# Fitting an antibody to an anti-sigma factor antagonist

A protein surface that mixes charged, polar and oily groups poses a problem: a binder must displace water from it and compensate for the hydrogen bonds lost. Here that surface belongs to an anti-sigma factor antagonist from Thermoleophilia, and the binder is an antibody Fv. Every structure and binding effect described is computed, not measured.

Target sequence: MALNVSSERRGDVLVLALTGELDIYTVPSFRETVDRLAKDEPGIMLDLEAVSLIDSSGLGALVSLANQVGERDGQLGLLCPQQSLRRVFEITGLRRAFTFGTTFDELTAAMDRTREGTSNPA

Starting design: VH: EVKLVESGEGLVKPGGSLKLSCAASGFTFSSYDMSWVRQTPEKRLDWVAYIYDDGSETYYADTVKGRFTISRDNARNTLYLQMSSLKSEDTAMYYCTRFDTDRYLVGLDVWGTGTTVTVSS VL: DIVMTQSQKFMSTSVGDRVSVTCKASQNIAIFLAWYQQKSGQSPKVVIYSGSNRASGVPDRFTGSGSGTDFTLTISNVQSEDLAEYFCHQYNTLPRTFGGGTKLEIK

Predicted starting complex, target first:
């Protein structure tokens, strides 16, 4: 049931490291924590390495966050080294809705490409 | 103008085969996952198949698995559906659809004009 | 398979009225629901995605609401051009499934 969120600034990006489960029970606290920590941030990375489960409510929360960040011309990246977790996005058809990376450097490069491609990513 | 145009309509007997094509224009085809959706004479919409933007993964409805093959040619901006072992229940209008995965917008945002497949003895 | 139920097959209304089309999922699909409009002789067109987001070019009178299992498409100030069949569609889980449709008739 528990979800822990820690934060670290790395350059122009706020990294939010998640540990535990992102599901129907933890989404409310996730939204509140992100609103508090990252409300005005132009670049956010969610580090999902220590996430054991994302259900459909968790995916919905990530979509909502991506929309909020996009509305302020910001960027959201998902650091997702676990193949099993990436499959959750593939099954739901969301694999291309987000910017993914398996390492910090890979994700940073992917986020840079999206920003350079204008305010409307290709 | 973003556009999808299907072709390959036909009347076939049960057990027969037919290949549908969908020509895409007005967008970067290779950047989008694509899907086939069919509409039965009763107006029911059935998802048929899905393919990744690079063609690396495909998914099928259970009712067509093993009989239909979705494929794409990104150099020619064309989506295909190879149908075999056709049954009367495959009779439908077949739509080529673009699955929107950009900008957090998730859904079938562009539909083609449709092409009719009739399976009748 | 997730069954999408639209209990109202037909609805009749007048220009200027407010109408609500309902859709129920057999299990939780969070926000992964879209609404499609299909006018006679035309292909379906997305009007709402992710439960409540209007697609480009869709008038403000179209509003999507709900999450989880119960979803509603509301059309306020109905116009004659809103005559169509409306389908809900879930993309939370494979196979992706559609509701049976609701045909809106304008008097």
């Amino acid at each position: 049931m528990a979800l822990n969120v820690s934060s670290e600034r790395r350059g122009d990006v706020l990294v939010l490291a998640l540990t535990g489960e992102l599901d129907i029970y933890t989404v409310p606290s996730f939204r509140e924590t992100v609103d508090r920590l990252a409300k005005d941030e132009p670049g956010i990375m969610l580090d999902l390495e220590a996430v054991s489960l994302i259900d459909s409510s968790g995916l919905g929360a990530l979509v909502s966050l991506a929309n909020q960040v996009g509305e302020r011309d910001g960027q959201l990246g998902l650091l997702c080294p676990q193949q099993s977790l990436r499959r959750v996005f593939e099954i739901t058809g969301l694999r291309r809705a987000f910017t993914f990376g398996t390492t910090f450097d890979e994700l940073t490069a992917a986020m840079d490409r999206t920003r350079e491609g204008t305010s409307n990513p290709a | 103008e973003v556009k999808l145009v299907e072709s390959g309509e036909g009347l076939v007997k049960p057990g027969g085969s037919l290949k549908l094509s969908c020509a895409a224009s007005g967008f970067t085809f290779s950047s989008y996952d694509m899907s086939w959706v069919r509409q039965t004479p009763e107006k029911r919409l059935d998802w048929v198949a899905y393919i990744y933007d690079d063609g690396s993964e495909t998914y099928y409805a259970d009712t067509v698995k093993g009989r239909f093959t979705i494929s794409r040619d990104n150099a020619r901006n064309t989506l295909y559906l190879q149908m075999s072992s056709l049954k009367s229940e495959d009779t439908a209008m077949y739509y080529c659809t673009r699955f929107d995965t950009d900008r957090y917008l998730v859904g079938l945002d562009v539909w083609g004009t449709g092409t009719t497949v009739t399976v009748s003895s | 398979d997730i069954v999408m139920t639209q209990s109202q097959k037909f609805m009749s209304t007048s220009v200027g009225d407010r109408v609500s089309v309902t859709c129920k999922a057999s299990q939780n699909i969070a926000i992964f629901l879209a609404w499609y409009q299909q006018k006679s002789g035309q292909s379906p067109k997305v009007v709402i995605y992710s439960g409540s987001n209007r697609a480009s070019g869709v008038p403000d009178r179209f509003t999507g609401s709900g999450s989880g299992t119960d979803f509603t498409l509301t059309i306020s100030n109905v116009q004659s051009e809103d005559l169509a069949e409306y389908f809900c569609h879930q993309y939370n889980t494979l196979p992706r499934t559609f509701g049976g449709g609701t045909k809106l008739e304008i008097k």

Numbering is sequential along each chain. Antibody residues are marked heavy or light, and each round is compared with the working design, the best so far.

## Round 1: heavy Asp33 to Leu, heavy Thr101 to Ser, light Asn53 to Phe

What do these three loop mutations do together? Predicted binding is reduced. Neither this variant nor the starting design can be placed reliably on the target, so contacts offer no explanation.

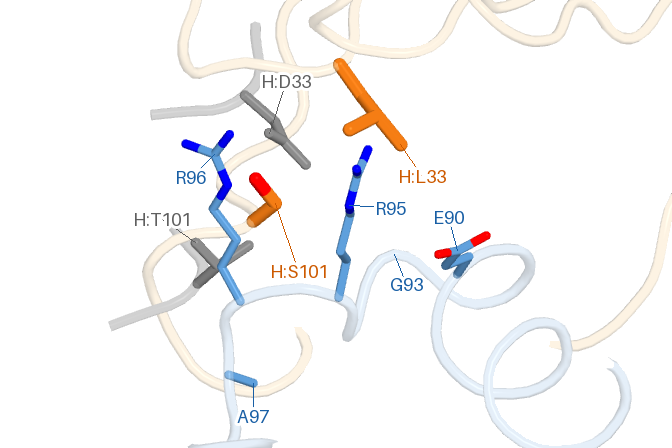
Heavy Thr101 to Ser and Asp33 to Leu near target Gly93, Arg95 and Arg96, with old side chains gray, new ones orange and target residues blue. Dashes in these pictures mark polar contacts in a single prediction; the description keeps to bonds found in a majority of the models.

## Round 2: heavy Asp53 to Glu, light Arg96 to Gly

What if one acid lengthens and an arginine disappears? The pair is predicted to be damaging. The binding geometry remains uncertain, and the starting design stays.

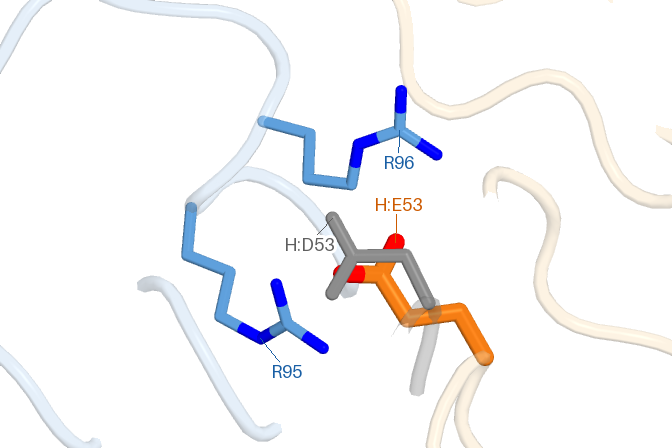
Heavy Asp53 to Glu near target Arg95 and Arg96.

## Round 3: heavy Ser31 to Asp, heavy Asp100 to Leu, light Ala30 to Ser

How does this trio fare? Predicted binding is greatly improved, and all three mutations enter the working design.

A well-defined complex emerges. Heavy Asp31 hydrogen-bonds through its backbone to target Arg96, while light Ser30 rests against target Ser56 and bonds to its backbone. Heavy Leu100 makes no lasting contact. No mutation can be credited individually.

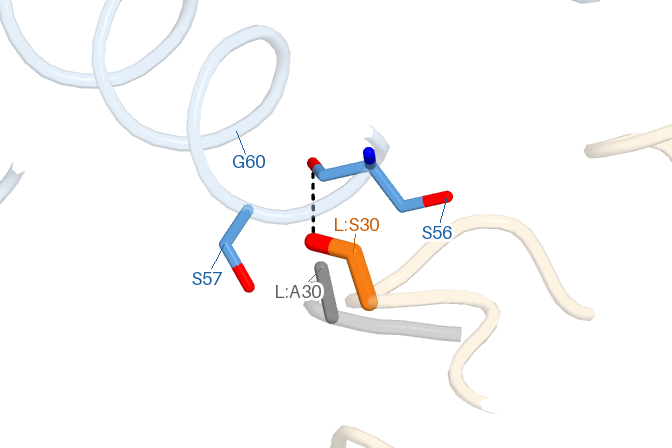
Light Ala30 to Ser near target Ser56, Ser57 and Gly60.

## Round 4: heavy Asp33 to Tyr

What follows when a ring replaces this acid? Predicted binding is sharply reduced. Heavy Asp33, in CDR-H1, forms a salt bridge with target Arg95, whereas the tyrosine variant has no dependable placement. The charge pair probably helps anchor the antibody.

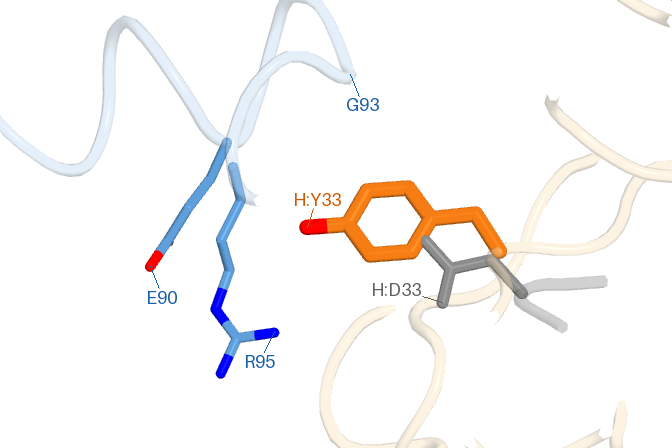
Heavy Asp33 to Tyr near target Glu90, Gly93 and Arg95.

## Round 5: heavy Tyr52 to Gln, heavy Asp53 to Ser, light Ser30 to Arg

How do these polar replacements compare? Together they are predicted to be severely damaging.

In the working design, heavy Tyr52 lies against target Glu90 and Arg95, heavy Asp53 forms salt bridges with target Arg95 and Arg96, and light Ser30 bonds to target Ser56. The variant has no clear binding geometry, and any of these mutations could be responsible.

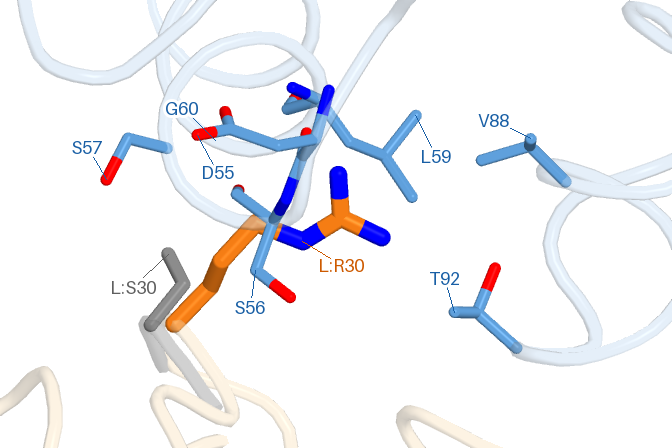
Light Ser30 to Arg, overlaid on the earlier design's pose, near target Asp55, Ser56 and Leu59.

## Round 6: heavy Tyr32 to Leu, heavy Asp33 to Asn

What happens when these neighbours change together? Predicted binding is greatly reduced, and the placement becomes uncertain. Heavy Tyr32 only grazes target Arg96, so the likelier cause is that neutral asparagine cannot reproduce the heavy Asp33 salt bridge.

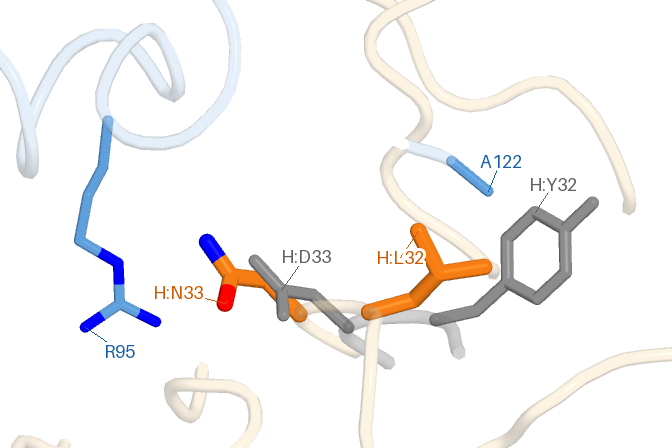
Heavy Asp33 to Asn and Tyr32 to Leu, with target Arg95 and Ala122.

## Round 7: heavy Arg103 to Leu, light Asn92 to Ser

What comes of altering both CDR3 loops this way? Predicted binding is improved, and both mutations are kept.

Heavy Arg103 merely brushes target Leu94 and Ala97, but leucine settles against target Val63, Ala66 and Asn67. Light position 92 bonds to target Ser56 before and after. A better nonpolar fit on the helix plausibly explains the gain, though leucine is not tested alone.

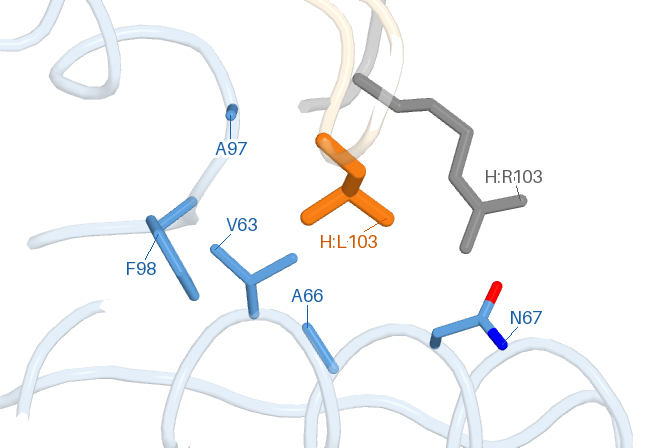
Heavy Arg103 to Leu near target Val63, Ala66 and Asn67.

## Round 8: heavy Asp33 to Tyr

How does tyrosine fare in the updated working design? It is predicted to be damaging. The ring contacts target Gly93 and Arg96, and the residue hydrogen-bonds to target Arg95, but this apparently cannot repay the salt bridges lost with both arginines.

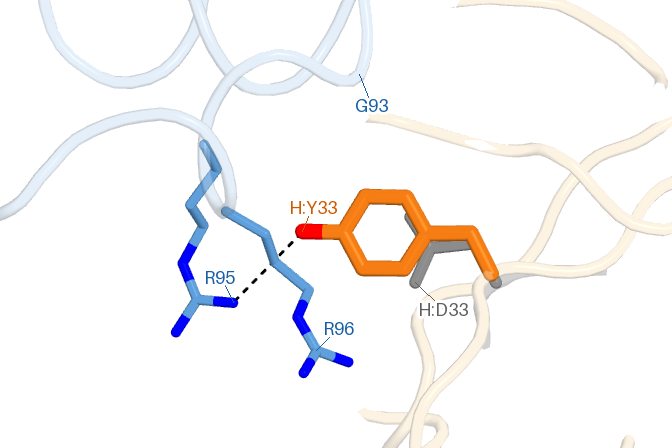
Heavy Asp33 to Tyr near target Gly93, Arg95 and Arg96.

## Round 9: heavy Phe99 to Thr, light Leu94 to Tyr

What if one chain loses a ring and the other gains one? Predicted binding is reduced. Heavy Phe99 rests on target Gly93, while threonine finds no steady partner. Light position 94 touches target Ile91 either way. The lost ring may matter, but contacts also shift elsewhere, leaving the cause unresolved.

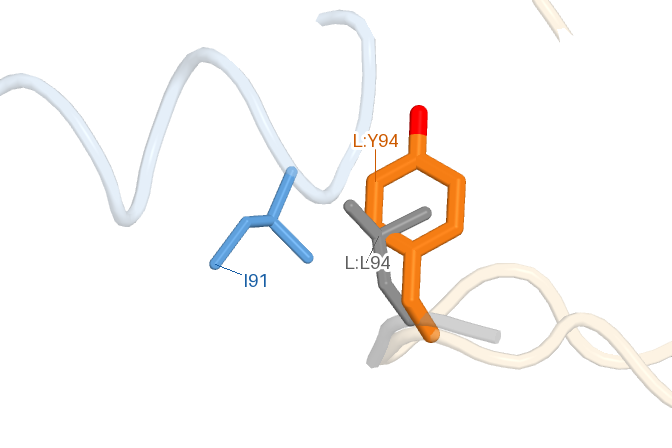
Light Leu94 to Tyr beside target Ile91.

## Round 10: heavy Tyr52 to Trp

What does a larger aromatic do in CDR-H2? It is predicted to be advantageous and is carried forward. Tryptophan still lies against target Glu90 and Arg95, although tyrosine's hydrogen bond to that glutamate disappears. Broader coverage of these side chains' carbon stems may outweigh the bond.

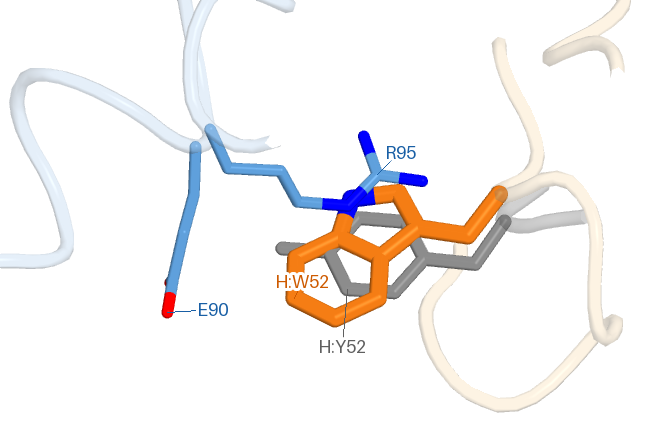
Heavy Tyr52 to Trp beside target Glu90 and Arg95.

## Round 11: heavy Trp52 to Asn

And a small amide here? Predicted binding is greatly reduced. Asparagine hydrogen-bonds to target Glu90 but gives up the ring's packing, and heavy Asp33 now sits near that same glutamate. Lost surface contact and charge repulsion may both contribute.

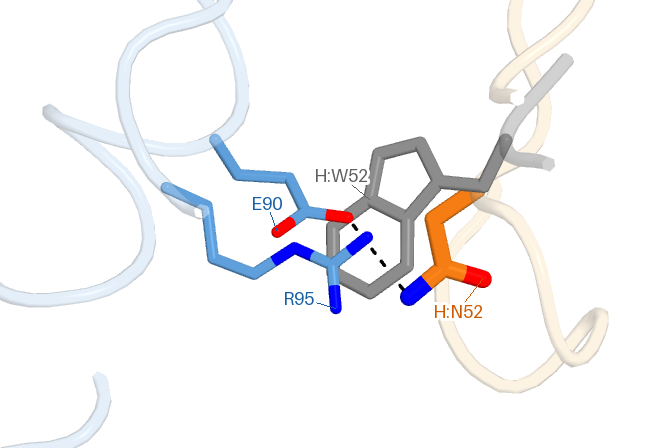
Heavy Trp52 to Asn beside target Glu90 and Arg95.

## Round 12: heavy Phe99 to Trp

How does enlarging this CDR-H3 ring turn out? Predicted binding is improved, so tryptophan joins the working design. Phenylalanine by now only skims target Thr92 and Gly93, whereas tryptophan hydrogen-bonds to that threonine's backbone. Its ring NH, which phenylalanine lacks, is the likely donor.

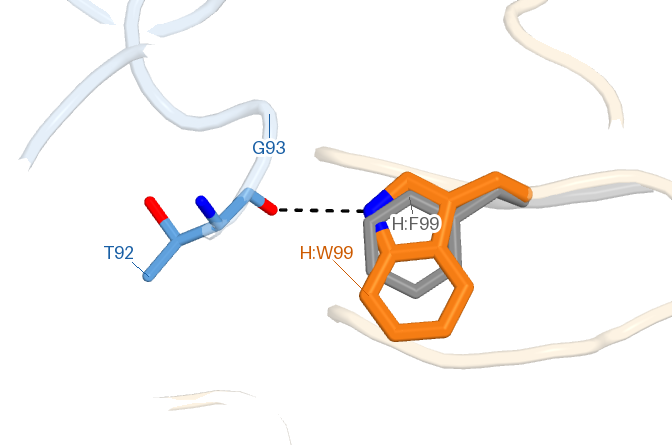
Heavy Phe99 to Trp beside target Thr92 and Gly93.

## Round 13: heavy Asp33 to Tyr, light Tyr91 to Phe, light Arg96 to His

What is the net effect of these three? The combination is predicted to be damaging.

Heavy Tyr33 trades the salt bridge with target Arg95 for contact with target Gly93 and Arg96, and heavy Asp53 loses its bridge to target Arg95 too. Light Phe91 meets target Thr92 more loosely than tyrosine does, while light His96 preserves the bond to the backbone of target Ile91. Lost charge pairing is a plausible cause.

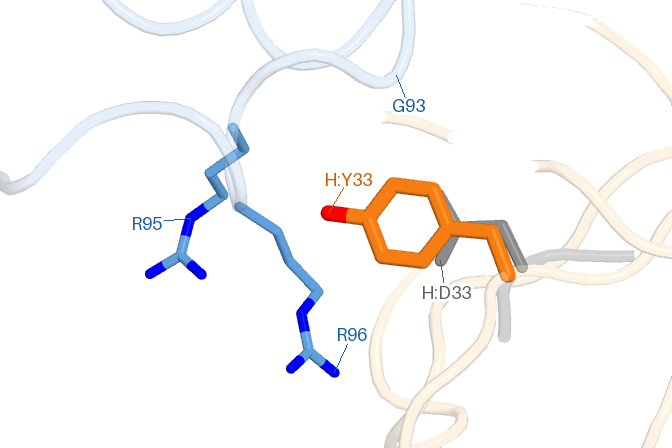
Heavy Asp33 to Tyr with target Gly93, Arg95 and Arg96.

## Round 14: heavy Val106 to Leu

What difference does one extra carbon make? Predicted binding is sharply reduced. Valine scarcely reaches target Thr92 and Leu94. Leucine presses against the latter, while heavy Thr101 loses its contact there. Loop crowding is possible, but the contacts do not explain so large an effect.

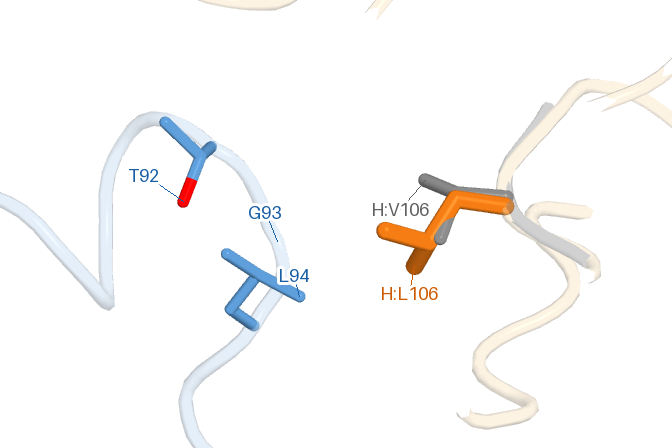
Heavy Val106 to Leu near target Thr92, Gly93 and Leu94.

## Round 15: heavy Asp33 to Tyr, light Arg96 to His

How does this pair behave with light Tyr91 left intact? Predicted binding is reduced. Histidine again keeps the bond to target Ile91, and heavy Tyr50 gains backbone hydrogen bonds to the target, but the heavy Asp33 salt bridge is gone. Rounds 4 and 8 suggest that this loss matters.

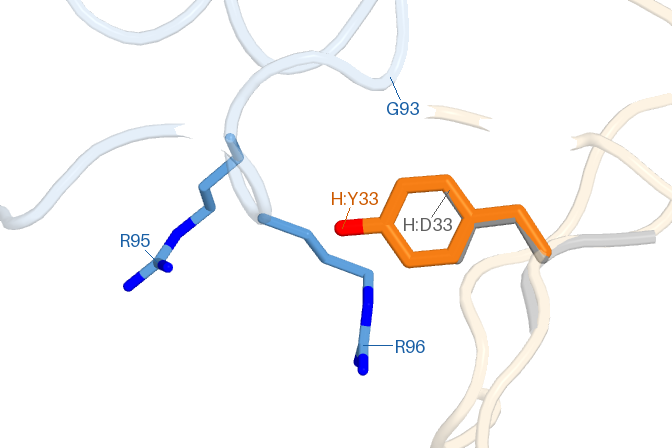
Heavy Asp33 to Tyr beside target Gly93, Arg95 and Arg96.

## Round 16: heavy Trp52 to Asn, heavy Tyr104 to Lys

What if an amide and an amine replace two rings? The exchange is predicted to be highly damaging.

Heavy Lys104 keeps tyrosine's contact with target Asn67 and gains a salt bridge to target Glu71, but leaves target Val63. Heavy Asn52 hardly reaches target Arg95, and heavy Asp33 loses its bridge there. Asparagine alone is strongly unfavourable, so lysine's contribution is unclear.

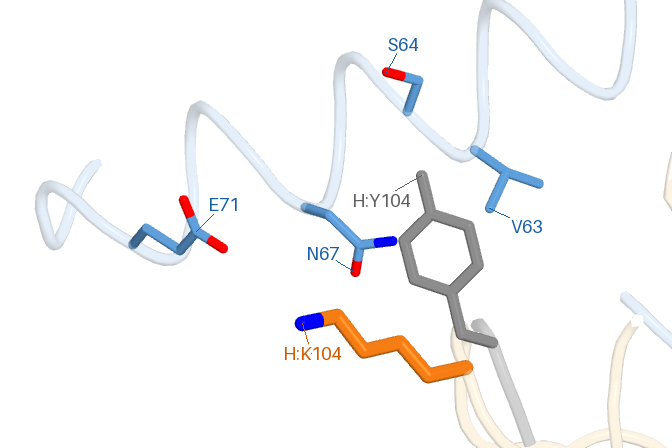
Heavy Tyr104 to Lys near target Val63, Asn67 and Glu71.

## Round 17: heavy Trp52 to Asn

What does asparagine do alone, now that heavy Trp99 is present? Predicted binding is again greatly reduced. A hydrogen bond to target Glu90 replaces the ring's packing, and heavy Asp33 approaches that like charge, supporting the interpretation of round 11.

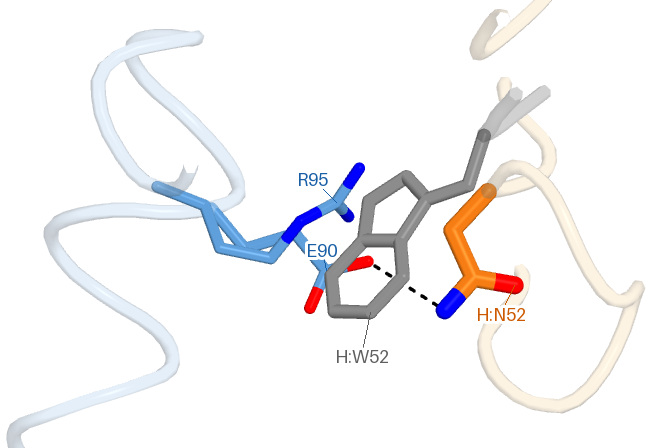
Heavy Trp52 to Asn with target Glu90 and Arg95.

## What this target wants from a binder

The best design comes from round 12, with predicted binding greatly improved over the start. It carries heavy Asp31, Trp52, Trp99, Leu100 and Leu103, plus light Ser30 and Ser92.

Final design: VH: EVKLVESGEGLVKPGGSLKLSCAASGFTFSDYDMSWVRQTPEKRLDWVAYIWDDGSETYYADTVKGRFTISRDNARNTLYLQMSSLKSEDTAMYYCTRWLTDLYLVGLDVWGTGTTVTVSS VL: DIVMTQSQKFMSTSVGDRVSVTCKASQNISIFLAWYQQKSGQSPKVVIYSGSNRASGVPDRFTGSGSGTDFTLTISNVQSEDLAEYFCHQYSTLPRTFGGGTKLEIK

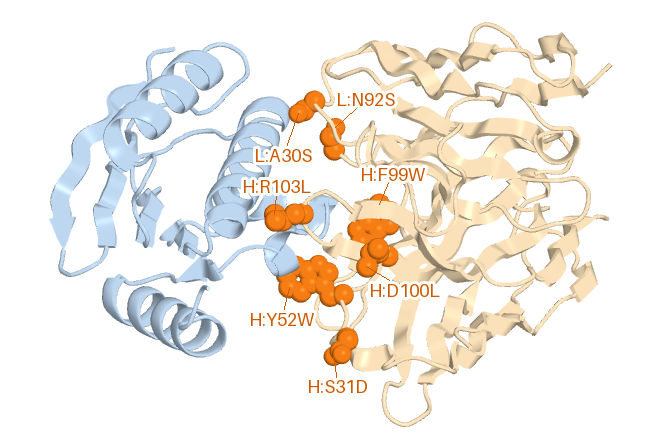
The final complex, with the target pale blue, the binder pale orange and side chains that differ from the start as orange spheres.

The predictions favor aspartates at heavy 33 and 53, facing the target's Arg95–Arg96 pair, and a broad aromatic at heavy 52, covering target Glu90 and Arg95. At heavy 99 they favor a ring able to hydrogen-bond to the backbone of target Thr92.

Nonpolar and aromatic side chains cover much of the remaining modelled interface: heavy Leu103, heavy Tyr104 and light Phe32 gather around target Val63, while light Leu94 and Tyr91 meet target Ile91 and Thr92. Their individual contributions are untested.

The predictions argue against removing the charge at heavy 33, putting a small polar residue at heavy 52, or enlarging heavy Val106 to leucine. A new contact should always be weighed against the interactions it displaces.